# Designing a minibinder against the toxin RelE

The target is the addiction module toxin RelE.

Target sequence: MKYKIKFKKSVIRDLRKITKPEVEKLLKQITQNLPSETKRCPKLKDRFKGLRKYRIGNYRIIFVLLENTVLITRISHRKDIYKKL

Starting binder, 92 residues: QPNNLFIAVMMLFVSYQGGLSSVAEVIKDIEEVQKSDLGKIFVSELDQLKSAVKKGDKKAFKKTAKKMFKKVEKESPEVEFEEEDEDEEEEQ

Predicted structure:
Amino acid sequence: MKYKIKFKKSVIRDLRKITKPEVEKLLKQITQNLPSETKRCPKLKDRFKGLRKYRIGNYRIIFVLLENTVLITRISHRKDIYKKL
Amino acid sequence: QPNNLFIAVMMLFVSYQGGLSSVAEVIKDIEEVQKSDLGKIFVSELDQLKSAVKKGDKKAFKKTAKKMFKKVEKESPEVEFEEEDEDEEEEQ
């Protein structure tokens, strides 16, 4: 079973804070690697039920697993992960 | 190759609609995609994006980008971008 990756529009605002080369690197790693990592990614704390994080360097990719879809909701610096959820 | 299509379209979208790049930088990026093998897939769409950027027409840019994302989705159903609200500019 292969996961489909879907990006929410909220990700666009998060990417504004990141340089273009890093954005390209993040998008490549998300689309190429995250589908195989999904359930191994740790869940966020209880109040963020359903959300998981995937680590890429200093960035955390916040996503929800829905049936066969990885829904990317945020891309955040590790310091900011709980500030903008 | 299919993920390269999505990434190319997403980078253009983020650059202009996300405010990541200046008009001049976005036009340069569109022209770079036009020179690539990926540009063969989006011949008219890339011209439309460039025209929209030159005019400052964000609605036209978004409309063309939406067509491009749908084309990518046909070629690579593994990836998709959620941007479907017709009127989301102001109040919800």
């Amino acid at each position: 079973m292969k996961y489909k990756i879907k990006f929410k529009k909220s990700v666009i605002r998060d990417l504004r804070k990141i340089t273009k080369p890093e954005v390209e690197k993040l998008l490549k790693q998300i689309t190429q690697n995250l589908p195989s990592e999904t359930k191994r990614c740790p869940k966020l704390k209880d109040r963020f039920k359903g959300l998981r994080k995937y680590r890429i360097g200093n960035y955390r990719i916040i996503f929800v697993l829905l049936e066969n879809t990885v829904l990317i909701t945020r891309i955040s610096h590790r310091k900011d992960i709980y500030k903008k959820l | 190759q299919p993920n390269n299509l999505f990434i190319a379209v997403m980078m253009l979208f983020v650059s202009y609609q996300g405010g990541l790049s200046s008009v001049a930088e976005v036009i340069k990026d569109i022209e770079e995609v036009q020179k690539s093998d990926l540009g063969k897939i989006f011949v008219s769409e890339l011209d439309q994006l460039k025209s929209a950027v030159k005019k400052g027409d964000k609605k036209a840019f978004k409309k063309t980008a939406k067509k491009m994302f749908k084309k990518v989705e046909k070629e690579s159903p593994e990836v998709e971008f959620e941007e479907e609200d017709e009127d989301e500019e102001e109040e919800q």

The structures here are modelled, and each effect on binding comes from a computed judgement of the interface, not from an experiment.

## The first helix and the loop after it

Does N3H, near the start of the binder's first helix, reduce the binder's affinity for the target?

No, the predicted affinity stays about the same, and the starting design remains the current lead. Asn3 only grazes the target's Thr31 and Gln32, while His3 packs against Thr31. The larger ring probably finds more surface, but at the edge of the interface that seems to matter little.

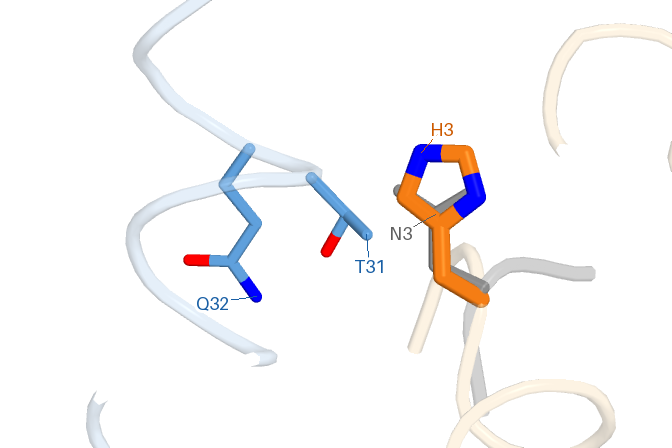
The N3H mutation beside the target's Thr31 and Gln32, with the old side chain in gray, the new one in orange and the target's residues in blue. The close-ups each come from a single predicted structure, whose polar contacts are dashed; the discussion ignores those that don't recur across predictions.

Tell me if S15A/S21K, at the end of the first helix and in the loop after it, compromises binding.

Yes, predicted binding is worse, and the lead is unchanged. Ser15 makes only slight contact with the target's Lys20, and Ala15 makes none. Ser21 hydrogen-bonds to that same lysine, whereas Lys21 sets a second positive charge near it. Repulsion is a likely reason, though the two mutations are not separated here. Further off, the binder's Phe6 loses its packing on the target's Thr31.

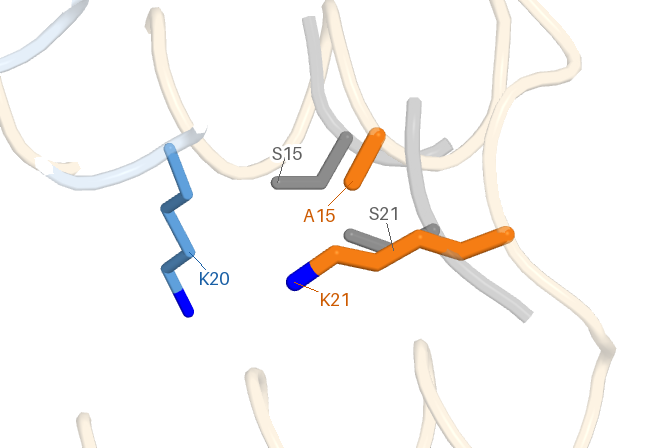
S15A and S21K, shown with the target's Lys20.

Does M11F, in the middle of the first helix, cost us anything in binding to the target?

Yes, a great deal of binding is predicted to be lost, so Met11 stays. It lies against the target's Lys20, Val23 and Glu24. With Phe11 the model settles on no reliable pose, so there are no new contacts to read. A rigid aromatic ring may simply fit less well here than methionine's flexible chain.

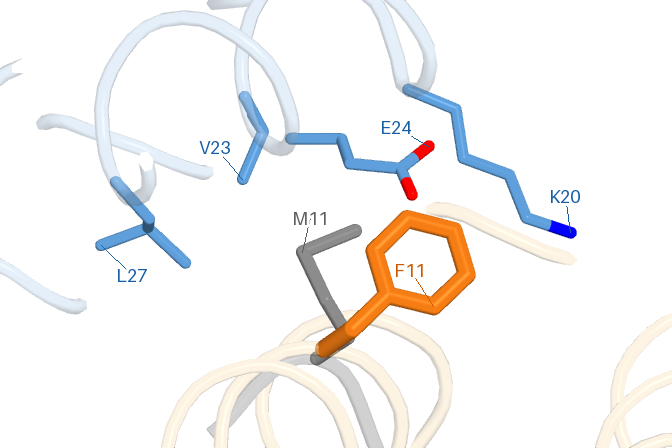
M11F, shown with the target's Lys20, Val23, Glu24 and Leu27.

## The strand and the helix's nonpolar face

Does V79E, at the start of the binder's strand, reduce its affinity for the target?

Yes, the modelled affinity falls sharply, and the lead keeps Val79. That valine packs on the target's Thr31; with Glu79 the predicted pose can no longer be trusted. The likely trouble is a charge replacing a nonpolar side chain, even on a target rich in lysine.

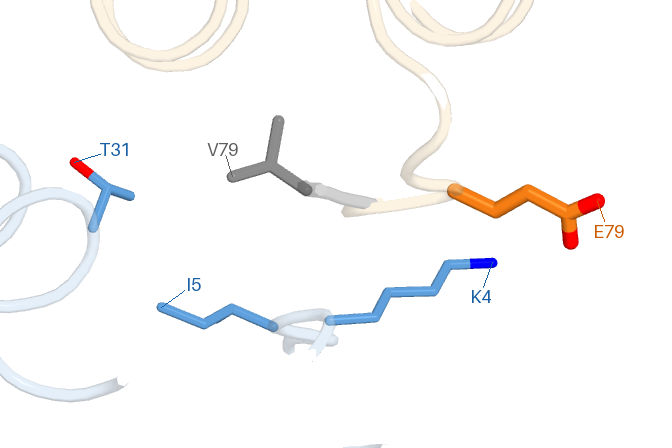
V79E laid onto the earlier design's pose, near the target's Lys4, Ile5 and Thr31.

Tell me if I7Y/E78Q/V79I, one mutation in the first helix and two around the start of the strand, compromises binding.

Yes, binding is predicted to be far weaker, and none of the three is kept. In the lead, Ile7 packs on the target's Lys28, Glu78 pairs backbone to backbone with Ile5, and Val79 packs on Thr31. The new design gives no dependable pose, so the contacts cannot show which mutation does the harm. Tyr7, bulkier and more polar than isoleucine, is one suspect.

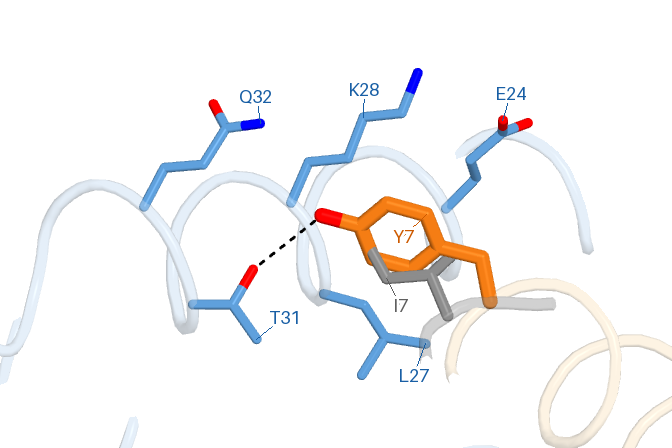
I7Y, shown with the target's Glu24, Leu27, Lys28, Thr31 and Gln32.

Does M10F/E83D, in the first helix and just past the strand, cost us anything in binding to the target?

No real cost; predicted binding holds at about the same level, and the lead stays as it was. Met10 packs on the target's Phe7, Ile12 and Leu27. Phe10 keeps the last two and trades Phe7 for Leu15, plausibly because it is also large and nonpolar. Glu83 packs on Lys9, which the shorter Asp83 only brushes. Elsewhere, the binder's Met11 gains Leu27 and its Phe6 loses Thr31.

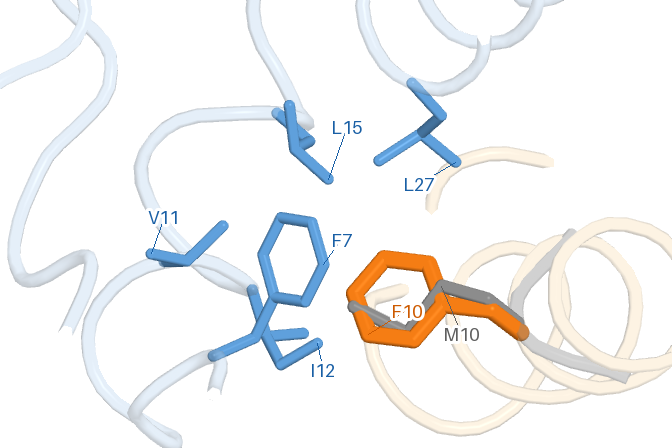
M10F, shown with the target's Phe7, Val11, Ile12, Leu15 and Leu27.

Does F6L/M10W/L20Y, two mutations in the first helix and one in the loop after it, reduce the binder's affinity for the target?

Yes, by a wide margin in the prediction, and the lead is unchanged. Phe6 packs on the target's Phe7 and Thr31, Met10 on Phe7, Ile12 and Leu27, and Leu20 on Arg16. With all three replaced, no trustworthy pose emerges. Trp10 may be too bulky for its site, but the blame cannot be divided.

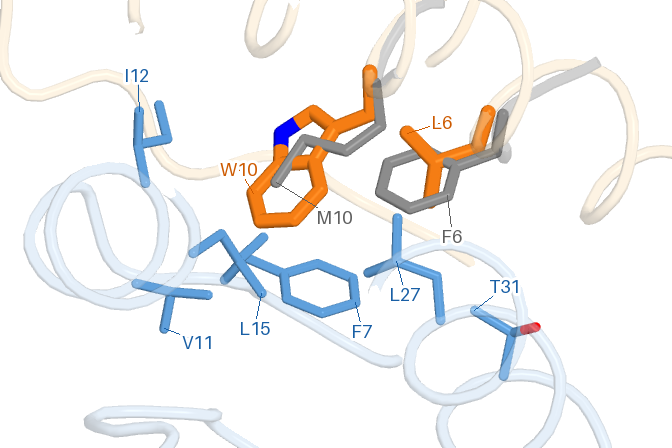
F6L and M10W, shown with the target's Phe7, Val11, Ile12, Leu15, Leu27 and Thr31.

Tell me if S15Y, near the end of the first helix, compromises binding.

Yes, binding is predicted to be weaker, and Ser15 stays. Locally Tyr15 looks attractive: it packs on the target's Lys20 and hydrogen-bonds to the backbone of Ile18 and Lys20. Yet the binder's Glu73 loses its salt bridge with Lys4, Glu80 a backbone hydrogen bond with Phe7, and Phe81 its packing on Lys9. The bulky ring perhaps costs more at a distance than it earns nearby.

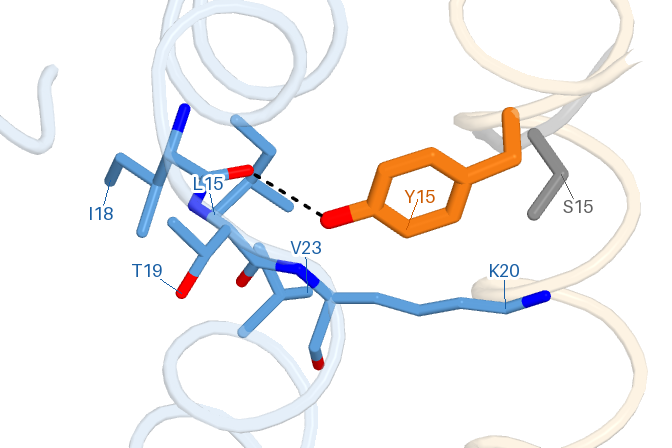
S15Y, shown with the target's Leu15, Ile18, Thr19, Lys20 and Val23.

## Both ends of the helix, and the loops

Does N3H/F13Y/E78D, two mutations in the first helix and one just before the strand, cost us anything in binding to the target?

No, it is predicted to gain binding, and all three mutations enter the current lead. His3 again packs on the target's Thr31. Tyr13 packs on Ile12 as Phe13 does, and Asp78 keeps the backbone pairing with Ile5. The contacts hardly explain the gain. N3H alone changes little, which hints at the other two, but neither is tested by itself.

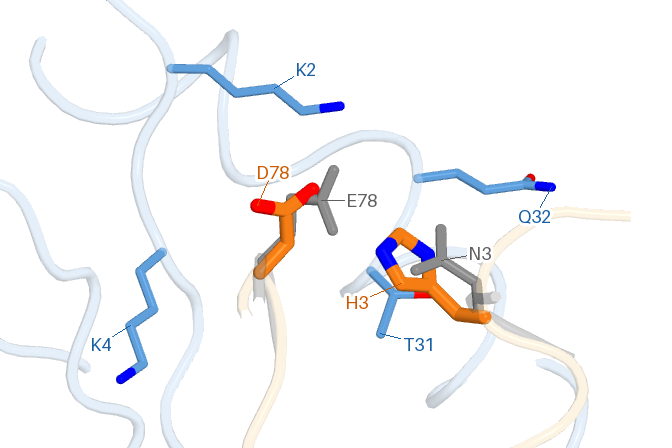
N3H and E78D, shown with the target's Lys2, Lys4, Thr31 and Gln32.

Does L20Q, in the loop after the first helix, reduce the binder's affinity for the target?

No, it raises the predicted affinity, and Gln20 joins the lead. Leu20 packs on the target's Arg16. Gln20 does too, and adds packing on Lys20 and a side-chain hydrogen bond to the backbone of Ile18. The binder's Val14 also comes to pack on Arg16. A polar side chain probably suits this polar, charged corner better.

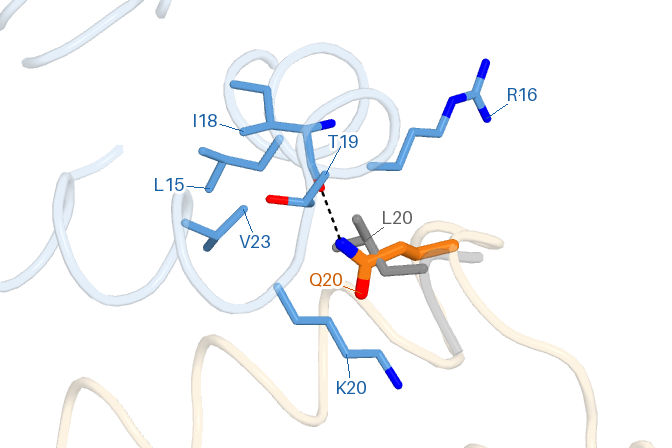
L20Q, shown with the target's Leu15, Arg16, Ile18, Thr19, Lys20 and Val23.

Tell me if I7L, in the first helix, compromises binding.

Yes, severely, according to the prediction, so Ile7 stays. Both side chains pack on the target's Leu27 and Lys28. What disappears is elsewhere: the binder's Val14 leaves Arg16, and its Gln20 leaves Lys20. Leucine's different shape may disturb the fit, but these contacts do not account for so large a drop.

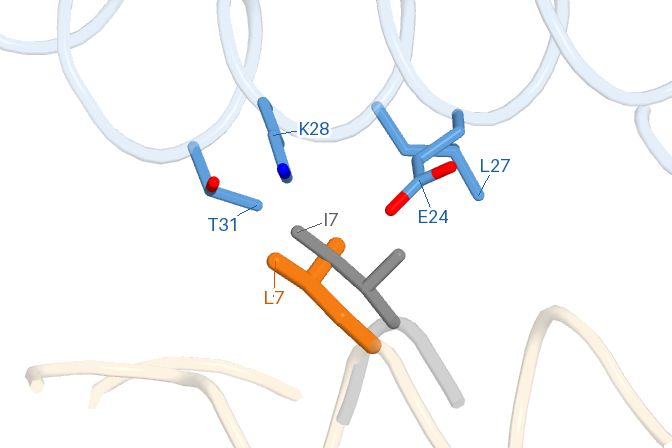
I7L, shown with the target's Glu24, Leu27, Lys28 and Thr31.

Does S22P, in the loop after the first helix, cost us anything in binding to the target?

Yes, some binding is predicted to be lost, and the lead keeps Ser22. Neither residue steadily touches the target, but the binder's Val14 again loses Arg16 and its Gln20 loses Lys20. Proline is rigid, so it may reshape the loop that positions Gln20.

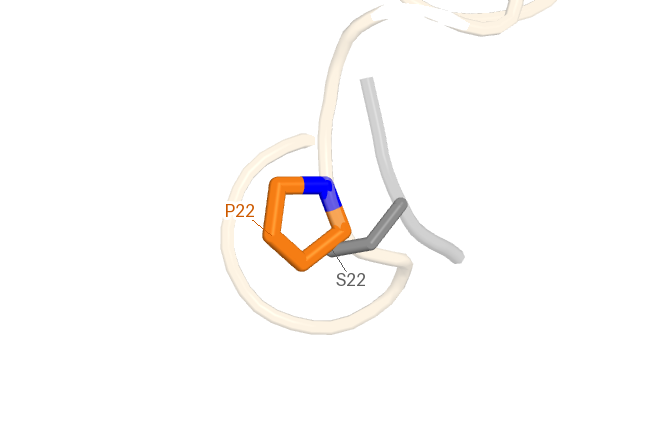
S22P, with no target residue close enough to be drawn.

Does S21L/E25K/P77E, in the loop after the first helix, in the second helix and just before the strand, reduce the binder's affinity for the target?

Yes, the modelled drop is large, and all three are dropped. Ser21's hydrogen bond to the target's Lys20 goes, as do the slight touches of Glu25 on Lys20 and Pro77 on Lys4. None of the new residues makes steady contact, and the binder's Gln20 stops packing on Arg16 and Lys20. Leucine's side chain cannot hydrogen-bond, a plausible part of the loss, but the three are not separated.

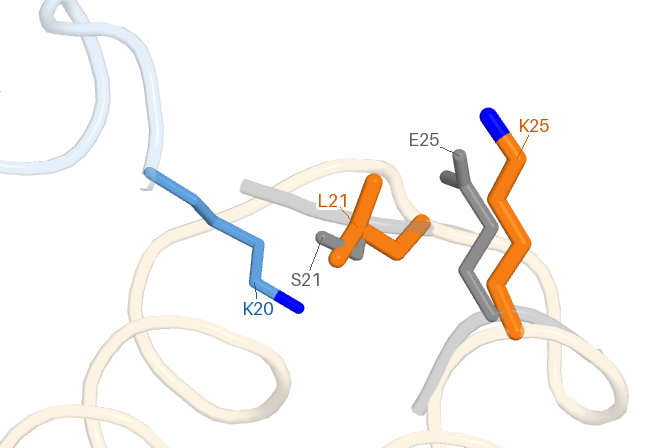
S21L and E25K, shown with the target's Lys20.

## The helix, the strand's end and the outer surface

Tell me if S15A/E83M, near the end of the first helix and just past the strand, compromises binding.

It doesn't; predicted binding improves, and both mutations enter the lead. Ala15 gives up a slight touch on the target's Lys20, while Met83 just grazes Lys9, which Glu83 does not steadily reach in this lead. The neighbouring Glu84 gains a salt bridge with Lys9, and Glu80 loses one with Lys6. That new charge pairing may help, but the trade looks nearly even and the credit stays shared.

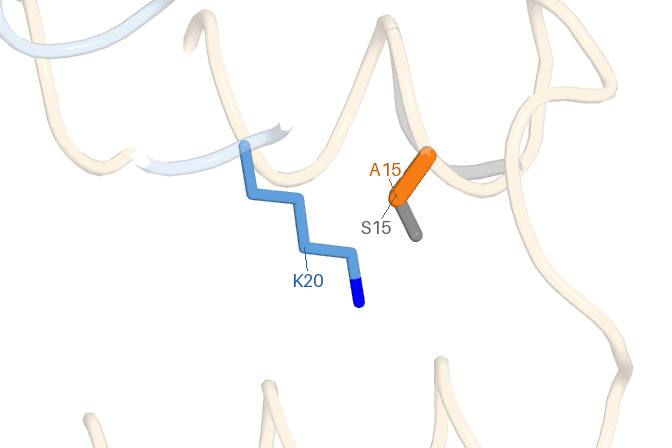
S15A, shown with the target's Lys20.

Does Q17M/Q20L/D78E, in the first helix, the loop after it and just before the strand, cost us anything in binding to the target?

Yes, binding is predicted to be lost, and the lead stands. Leu20 still packs on the target's Arg16 and Lys20 but lacks glutamine's hydrogen bond to the backbone of Ile18, a likely part of the cost. Glu78 keeps its pairing with Ile5, and Met17 only skims Ile12 and Arg16. The binder's Phe6 gains Thr31 and its Met11 gains Val23, while Met10 loses Ile12 and Val14 loses Arg16.

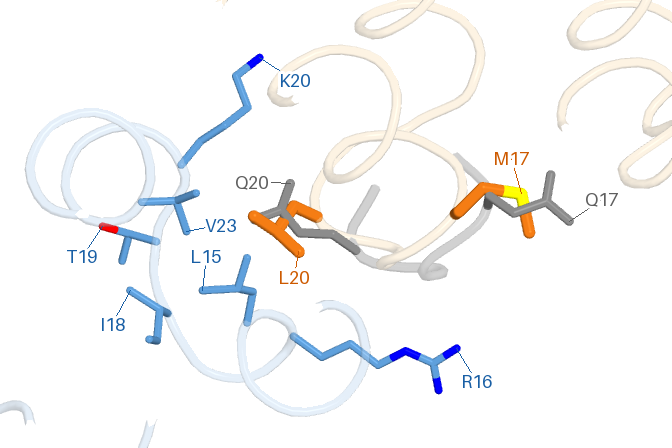
Q17M and Q20L, shown with the target's Leu15, Arg16, Ile18, Thr19, Lys20 and Val23.

Does S51K/E91D, in the fourth helix and near the binder's tail, reduce its affinity for the target?

No, it leaves the predicted affinity about as it is, and the lead is not replaced. None of the residues involved, old or new, steadily touches the target, which fits the small effect. The one recorded loss is the packing of the binder's Glu82 on Lys8.

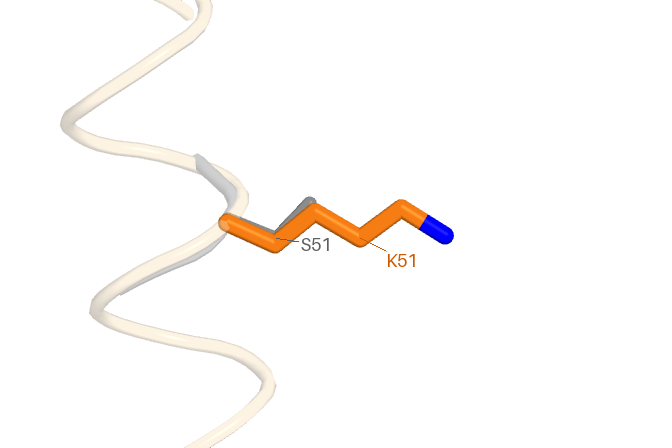
S51K, with no target residue close enough to be drawn.

The best design therefore carries N3H/F13Y/E78D, L20Q and S15A/E83M together, and its predicted binding is far better than that of the starting design.

Final design: QPHNLFIAVMMLYVAYQGGQSSVAEVIKDIEEVQKSDLGKIFVSELDQLKSAVKKGDKKAFKKTAKKMFKKVEKESPDVEFEMEDEDEEEEQ

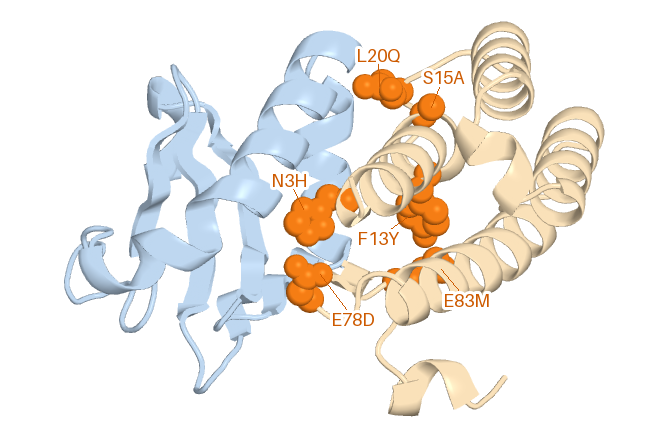
The whole final complex, with the target in pale blue, the binder in pale orange and the side chains that differ from the start as orange spheres.

## What RelE wants from a binder

The predictions favor a nonpolar helix face against the target's Phe7, Ile12, Leu15 and Leu27. Phe6, Ile7, Met10 and Val14 supply it, with Tyr13 also resting on Ile12. Position 7 favors isoleucine over leucine, and position 11 favors flexible methionine over phenylalanine. Position 10 appears to tolerate phenylalanine; tryptophan is doubtful, having been tried only alongside other mutations.

The binder's strand pairs its backbone with the target's Ile5, Phe7 and Lys9. Here Val79 should stay nonpolar, and Phe81 covers Phe7, Lys9 and Ile12. Acidic side chains suit the lysines: Glu73 and Glu80 at Lys4, Asp29 at Lys20, Glu84 at Lys9.

Around the target's Arg16 and Lys20, the predictions favor glutamine at position 20 and serine at 21. Position 15 seems best kept small, since tyrosine there weakens predicted binding. Avoid proline at 22, and be wary of lysine or leucine at 21, though both were tried only in combination. The benefits of Tyr13, Asp78, Ala15 and Met83 also remain unseparated, so each deserves a test of its own.